# Fitting an antibody to a Tad2 family protein

A phenylalanine on a short helix sits at the center of this site, with loops from both antibody chains gathered around it. It belongs to the target, a Thoeris anti-defense Tad2 family protein from an uncultured Oscillibacter species. The binder is an antibody Fv. All structures and binding outcomes here are computed rather than measured.

Target sequence: MYIHEAVALAVKTGGYMTRPFFAEALHIEPTNLPERCILHAKGKAPCPRWQPGAEDLTADDWMVTKEEWT

Starting binder: VH: EVQLLESGGGLVRPGGSLRLSCAASEFTIIDYMMVWVRQAPGKGLEWVSAIYGEEDHTYYADSVKSRFTISRDNSKNTLYLQMNSLRAEDTAVYYCARYSTGSKEPRMLWGRGTLVTVSS VL: QSVLTQPPSVSAAPGQKVAVSCSGSSSDIDILPISWYQQLPGTAPKLLIYDNDERPSGIPDRFSGSKSGTSATLGITGLQTGDEADYYCGTASPKLQQLVFGGGTRLTVL

Predicted structure:
Amino acid sequence: MYIHEAVALAVKTGGYMTRPFFAEALHIEPTNLPERCILHAKGKAPCPRWQPGAEDLTADDWMVTKEEWT
Amino acid sequence: EVQLLESGGGLVRPGGSLRLSCAASEFTIIDYMMVWVRQAPGKGLEWVSAIYGEEDHTYYADSVKSRFTISRDNSKNTLYLQMNSLRAEDTAVYYCARYSTGSKEPRMLWGRGTLVTVSS
Amino acid sequence: QSVLTQPPSVSAAPGQKVAVSCSGSSSDIDILPISWYQQLPGTAPKLLIYDNDERPSGIPDRFSGSKSGTSATLGITGLQTGDEADYYCGTASPKLQQLVFGGGTRLTVL
């Protein structure tokens, strides 16, 4: 799905958005909080204000997962 | 036993074409990122291509872009690599691999490889 | 240029221990999970370590992985002549939208 569809679905379901080459390392939590889109990496503190590249913004391989790391 | 078996390697002249196949057993290839990785004689591992998801999203290394096409037939549980406009530098053993994007599975299962030789 | 840099070779005697390093050319390696692969002579690669330090079923605990900053390390203890192989580190790169591998390290057991 395109990024705007992934954002909408992630917000609706309380999930994360990711891409196939992100999926084992990076999950993105879209929010309207001051932190904006929050980057989650396994074993790391969440990082606010994830910075997408132009290729990320135009990609159609976005997906949504509810998988959380332990 | 979960296995990947590549076929279709051989000798081909520069500018020629070849199609590799990879038959998967005891798992369903649509559920994974399927990849091709190659290894030139005496050299390291080089990622070539990947295919993922029900919409068949495809990805290519810059060195093979526009010349190689990854595809799969889910009814036959088989991955393919169509190689066109072959060059001497494409000479390698080509490995099929299953790449897991889930948190609970080993990240990589390798096939046995098939040799492609591009020579005049 | 490899994104992941490994020494070309390492060696140690049977029964000893060895470490194989894998260094990233950027700070992104700190957050990326690193895998390690063993390639015995004339064979396909085999997964040894995934997610920096996890062993798949069937891999003995004398193989270990760790990561600190931009460097990952494969540790092998109790070296055996059968451990003589090429070892590769690898990861999925979100930035490059591809899998990346180190250049490989040849382990010789003398």

Binder residues carry H: or L: for the heavy or light chain, and target residues have no prefix. Numbering is sequential along each chain. The central phenylalanine is F21, in a largely nonpolar patch bordered by charged residues such as E24, K42, D60 and D61. Each step modifies the parent, meaning the best design so far, and is compared with it.

## Step 1: H:H57K

H:H57, in CDR-H2, rests against D60 and D61 and hydrogen-bonds to both the side chain and backbone of D60. Given H:H57K, the variant is expected to fall far short of the parent in binding the target.

No reliable complex emerges. Although lysine complements the aspartates in charge, its flexible chain may be unable to reproduce the ring's fit.

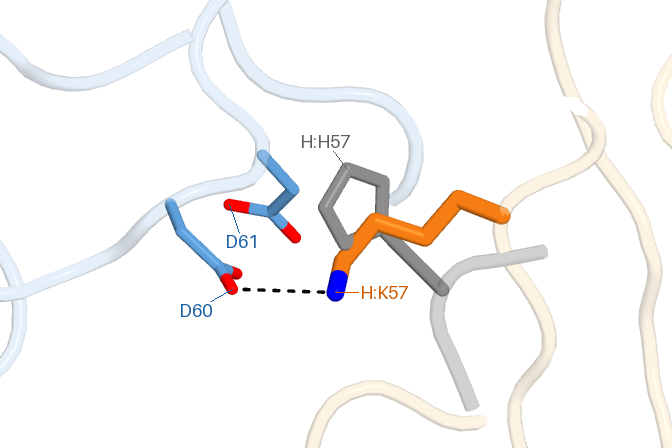
H:H57K beside D60 and D61, with the old side chain gray, the new one orange and target residues blue. Each close-up shows one of several predicted models, with close polar atoms joined by dashes; the description keeps to bonds found in a majority of the models.

## Step 2: H:M33N/H:G102R

H:M33, in CDR-H1, lies against P20 and F21, while H:G102, in CDR-H3, grazes E67. As a result of H:M33N/H:G102R, much predicted affinity is lost.

The binder cannot be placed with confidence. A polar amide may suit the nonpolar patch poorly, or arginine may crowd the loop, but the two effects cannot be separated.

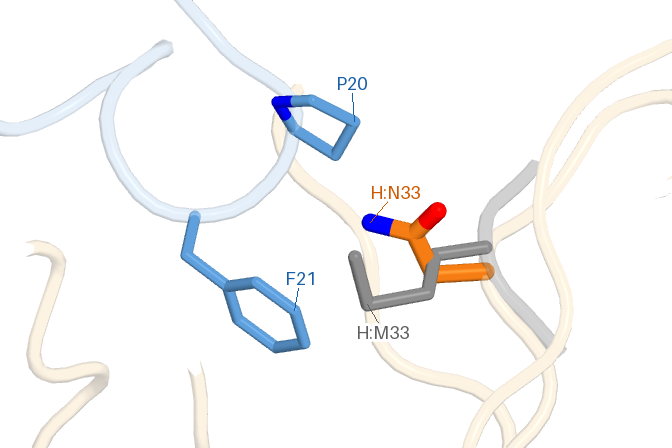
H:M33N with P20 and F21.

## Step 3: H:R107A

H:R107, in CDR-H3, packs against E24 and forms a salt bridge with it. In mutant H:R107A, modelled target binding is diminished.

Alanine makes no lasting contact with the target. The likely cost is the loss of a side chain long enough to reach E24.

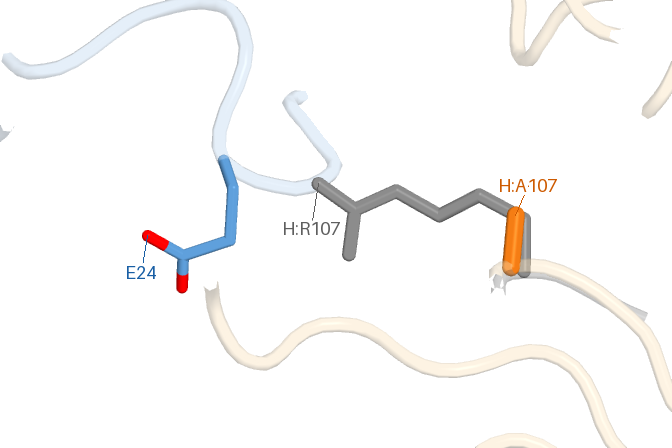
H:R107A with E24.

## Step 4: L:A92S/L:Q97R

In CDR-L3, L:A92 only brushes F21 and E24, while L:Q97 touches R19 and F21 and hydrogen-bonds to R19. The L:A92S/L:Q97R variant binds the target worse, according to the prediction.

Serine gains a hydrogen bond to the F21 backbone. Arginine keeps the F21 contact and forms a salt bridge with E55, but it also brings positive charge near R19. That repulsion may outweigh the gains.

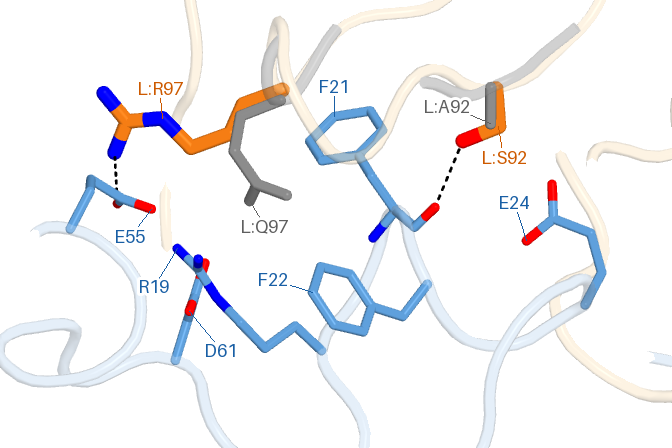
L:Q97R and L:A92S among R19, F21, E24 and E55.

## Step 5: H:Y52W/L:L32F

H:Y52, in CDR-H2, covers P20 and M63, and L:L32, in CDR-L1, scarcely reaches A25. The H:Y52W/L:L32F variant is predicted to bind less strongly.

Tryptophan keeps the same partners, and phenylalanine meets F22, A25 and L26. However, L:I31 loses A41 and L:P33 loses A25. The new light-chain ring may displace its neighbors, though the tryptophan could also contribute.

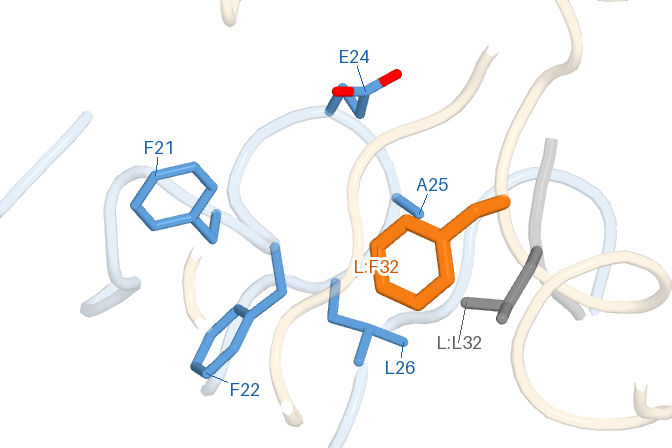
L:L32F with F22, A25 and L26.

## Step 6: H:Y59L/H:R107L

H:Y59, in CDR-H2, lies against F21 and D61 and hydrogen-bonds to the latter, while H:R107 pairs with E24. Once H:Y59L/H:R107L is introduced, the design is expected to become a far weaker binder.

The modelled complex is too uncertain to show new contacts. Leucine side chains cannot hydrogen-bond, so both acidic residues plausibly lose a polar partner.

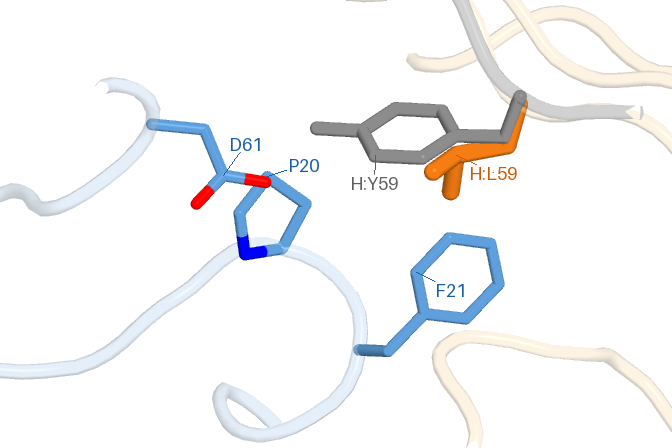
H:Y59L laid onto the parent's pose, with P20, F21 and D61.

## Step 7: L:L32Y

L:L32, with its glancing contact to A25, now changes alone. Given L:L32Y, the variant is expected to fall short of the parent.

Tyrosine settles against A25 and L26, L:A92 gains F21, and L:I31 trades A41 for L26. Both variants with a ring at this position lose the A41 contact, which suggests that bulk here disturbs how CDR-L1 sits.

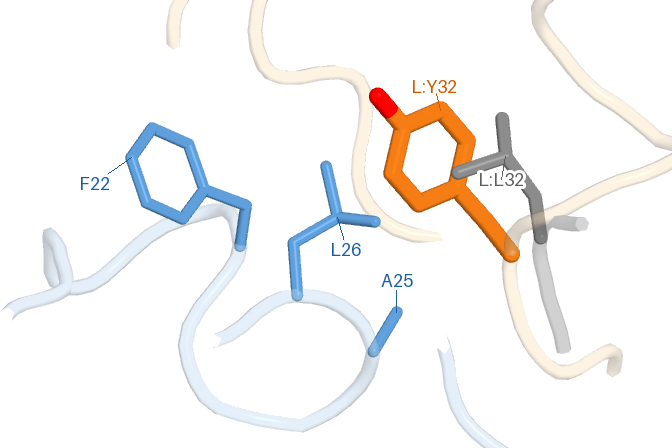
L:L32Y with F22, A25 and L26.

## Step 8: H:Y52R/L:L99F

H:Y52 contacts P20 and M63, and L:L99, in CDR-L3, leans on F21. As a result of H:Y52R/L:L99F, computed affinity drops sharply.

No trustworthy binding arrangement is found. Arginine may put charge against a nonpolar surface, phenylalanine may overfill the space beside F21, or both.

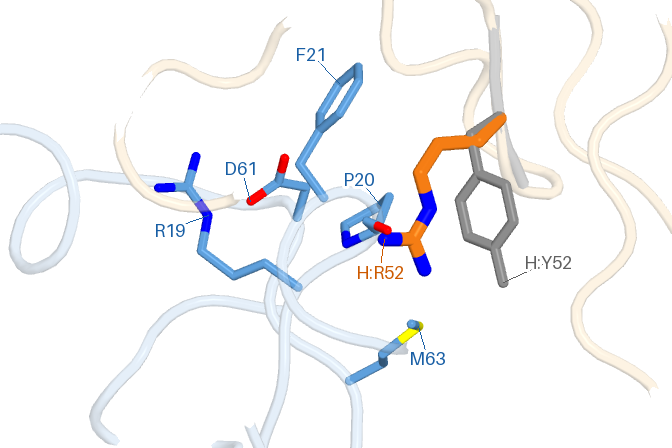
H:Y52R laid onto the parent's pose, with R19, P20, D61 and M63.

## Step 9: H:Y59V/L:Q97Y

Both original residues touch F21, with H:Y59 hydrogen-bonded to D61 and L:Q97 to R19. The H:Y59V/L:Q97Y variant binds the target worse, as modelled.

Valine retains only F21. The new tyrosine touches R19, F21 and F22 and hydrogen-bonds to D61. H:Y52 also bonds to D61 but leaves M63. These replacement contacts apparently do not make up for the original arrangement.

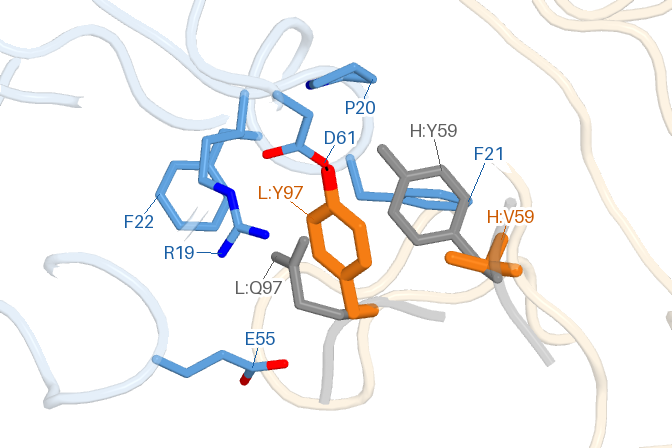
L:Q97Y and H:Y59V among R19, F21, F22 and D61.

## Step 10: L:P33L

The parent is still the starting design, where L:P33 of CDR-L1 contacts E24 and A25. The L:P33L variant is predicted to bind more strongly, and it becomes the parent.

Leucine keeps both contacts and extends to K42, while L:I31 gains L26. Nearby charges rearrange: L:D51 no longer sits close to the like-charged E24, but H:R107 loses its E24 salt bridge and lies near K42. Fuller packing and less repulsion between the acids probably outweigh those costs.

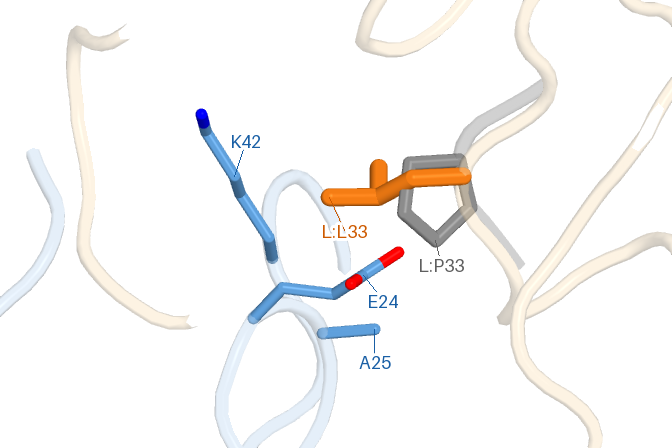
L:P33L with E24, A25 and K42.

## Step 11: L:A92S

In this parent, L:A92 rests against F21. Once L:A92S is introduced, predicted binding becomes neither tighter nor weaker, so alanine stays.

Serine again hydrogen-bonds to the F21 backbone, perhaps just repaying the cost of taking its hydroxyl out of water. This points to L:Q97R as the liability in step 4, although the parents differ.

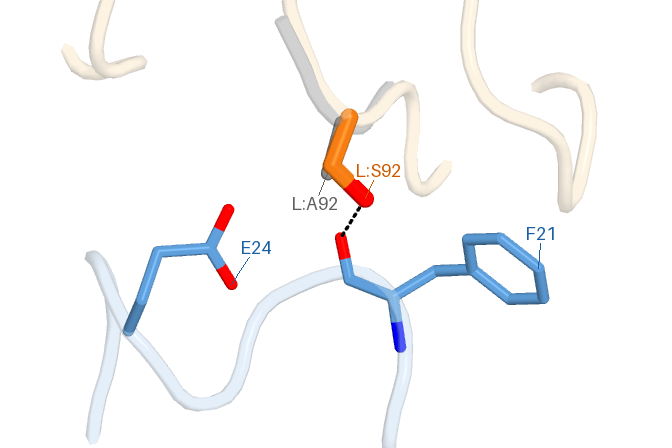
L:A92S with F21 and E24.

## Step 12: H:A50S

H:A50, in CDR-H2, is at the edge of contact with F21. In mutant H:A50S, computed binding is roughly preserved, and the change is not kept.

Serine is just as marginal a contact, and L:Q97 stops packing against R19. The added hydroxyl seems to find nothing useful to do.

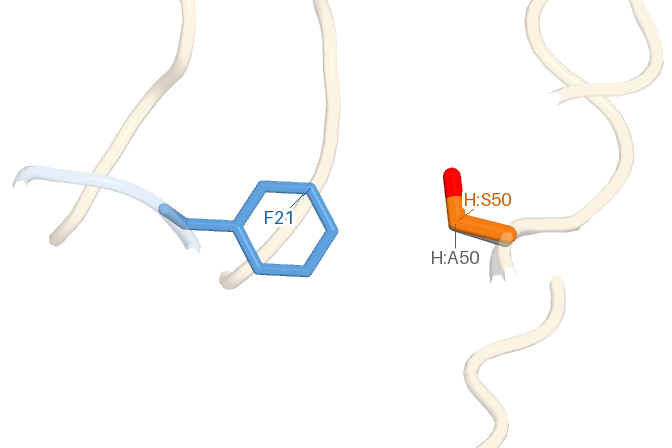
H:A50S with F21.

## Step 13: L:P94R

L:P94, in CDR-L3, sits against F22. Given L:P94R, the variant is expected to fall short of the parent in binding.

Arginine still touches F22, while H:T101 gains A23 and L:L32 gains A25. Yet L:D30 loses its salt bridge with K44, and L:I31 leaves L26 and A41. Proline's rigidity may help seat the light chain as a whole.

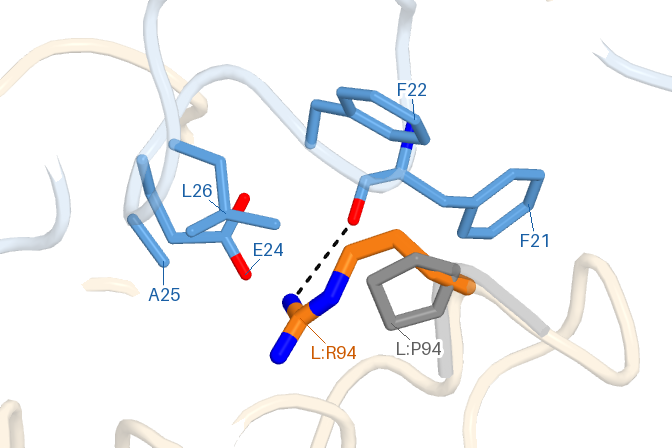
L:P94R with F21, F22, A25 and L26.

## Step 14: H:T101I/L:L33F

H:T101, in CDR-H3, makes a backbone-to-backbone hydrogen bond with E24, and L:L33 spans E24, A25 and K42. As a result of H:T101I/L:L33F, predicted affinity is lost.

Isoleucine exchanges that bond for contact with P20. Phenylalanine keeps E24 and K42 but misses A25, and the salt bridge from L:D51 to K42 disappears. The ring may be too bulky, though neither change is tested alone.

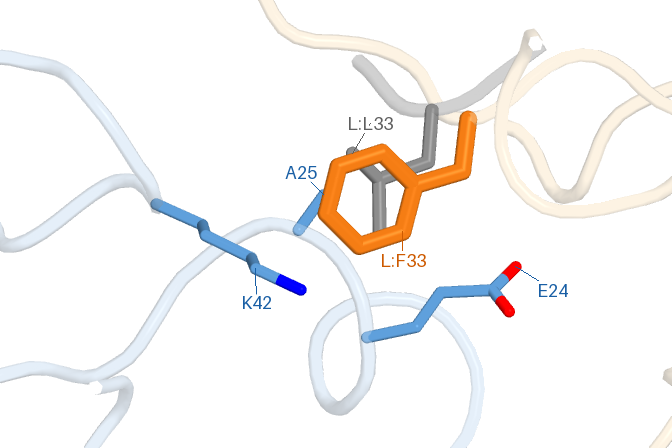
L:L33F with E24, A25 and K42.

## Step 15: H:T101L/L:Q97N

H:T101 has its backbone bond to E24, and L:Q97 touches F21 and hydrogen-bonds to R19. In mutant H:T101L/L:Q97N, modelled binding is enhanced, and both changes carry forward.

Leucine gives up the backbone bond and covers P20 and A23. Asparagine keeps F21 and bonds to E55 instead of R19. In addition, L:A92 gains E24 and L:P94 gains F21. Added nonpolar packing and a well-placed shorter amide could each help, so the credit belongs to the pair.

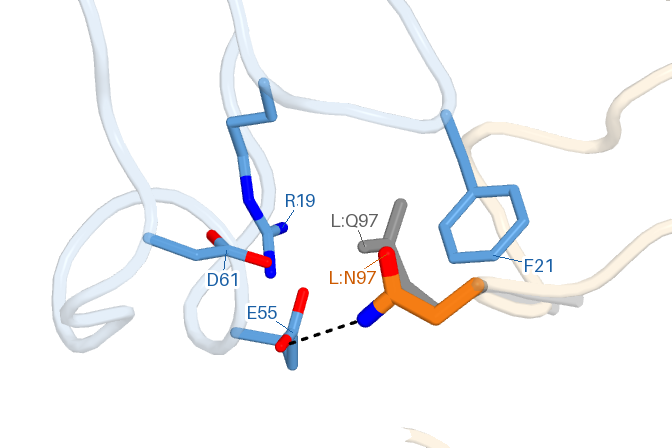
L:Q97N with R19, F21, E55 and D61.

## Step 16: H:L101G

H:L101 lies across P20 and A23. The H:L101G variant binds the target worse, by prediction.

Glycine merely grazes E24. H:Y99 loses its E24 hydrogen bond and shifts to A23, and H:S103 loses its backbone bond to E67. Leucine likely supplies packing while also steadying CDR-H3, a loop that glycine may loosen.

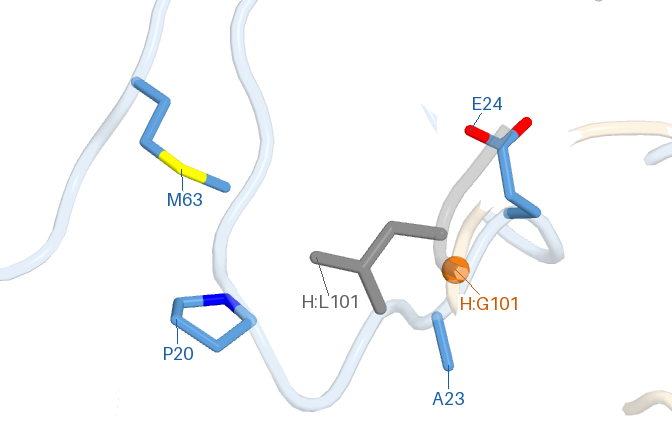
H:L101G with P20, A23, E24 and M63.

## Step 17: L:I31F/L:L32A

In CDR-L1, L:I31 contacts L26 and A41, while L:L32 skims A25 and L26. The L:I31F/L:L32A variant is predicted to bind about as strongly, so the parent stands.

Phenylalanine keeps both partners and adds K44, whereas alanine makes no consistent contact. A small gain may cancel a small loss, or both changes may be neutral.

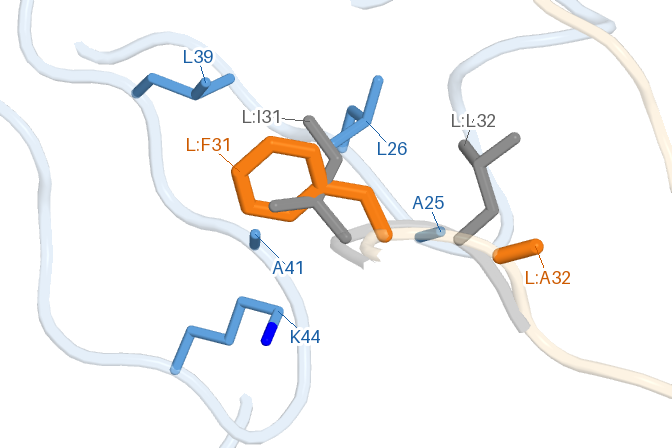
L:I31F and L:L32A among A25, L26, A41 and K44.

## The resulting design

The best design carries H:T101L/L:P33L/L:Q97N. It is predicted to bind far better than the starting design, and its interface is modelled with confidence.

Final binder: VH: EVQLLESGGGLVRPGGSLRLSCAASEFTIIDYMMVWVRQAPGKGLEWVSAIYGEEDHTYYADSVKSRFTISRDNSKNTLYLQMNSLRAEDTAVYYCARYSLGSKEPRMLWGRGTLVTVSS VL: QSVLTQPPSVSAAPGQKVAVSCSGSSSDIDILLISWYQQLPGTAPKLLIYDNDERPSGIPDRFSGSKSGTSATLGITGLQTGDEADYYCGTASPKLNQLVFGGGTRLTVL

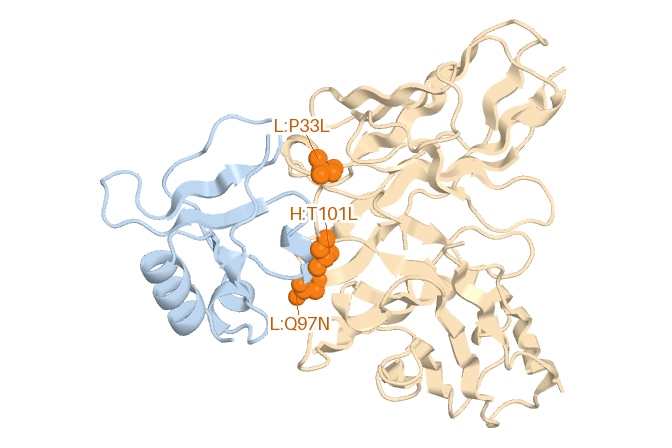
The final complex, with the target pale blue, the binder pale orange and side chains that differ from the start as orange spheres.

## What this target wants from a binder

The predictions favor close nonpolar packing around P20, F21 and F22, supplied by H:M33, H:Y52, H:Y59, L:P94 and L:L99. They also favor leucine at L:33, where it reaches K42 without giving up A25, and at H:101, where it covers P20 and A23. The gain at H:101 is seen only together with asparagine at L:97.

Around that core, the predictions favor polar side chains that fit their partners: H:H57 against D60 and D61, H:Y59 bonding to D61, H:Y99 to E24, H:S103 to E67 and L:N97 to E55. The acidic L:D30 and L:D51 pair with K44 and K42, respectively. H:R107 is worth keeping against E24, even though its salt bridge is absent from the final model.

The predictions disfavor lysine at H:57, arginine at L:94 and probably L:97, aromatic rings at L:32, and cutting back the side chains at H:101 or H:107. Changes at H:33, H:52, H:59 and L:99 fare poorly too, as does phenylalanine at L:33, although all are tested only in pairs. On this surface, judge each new contact together with what its neighbors give up.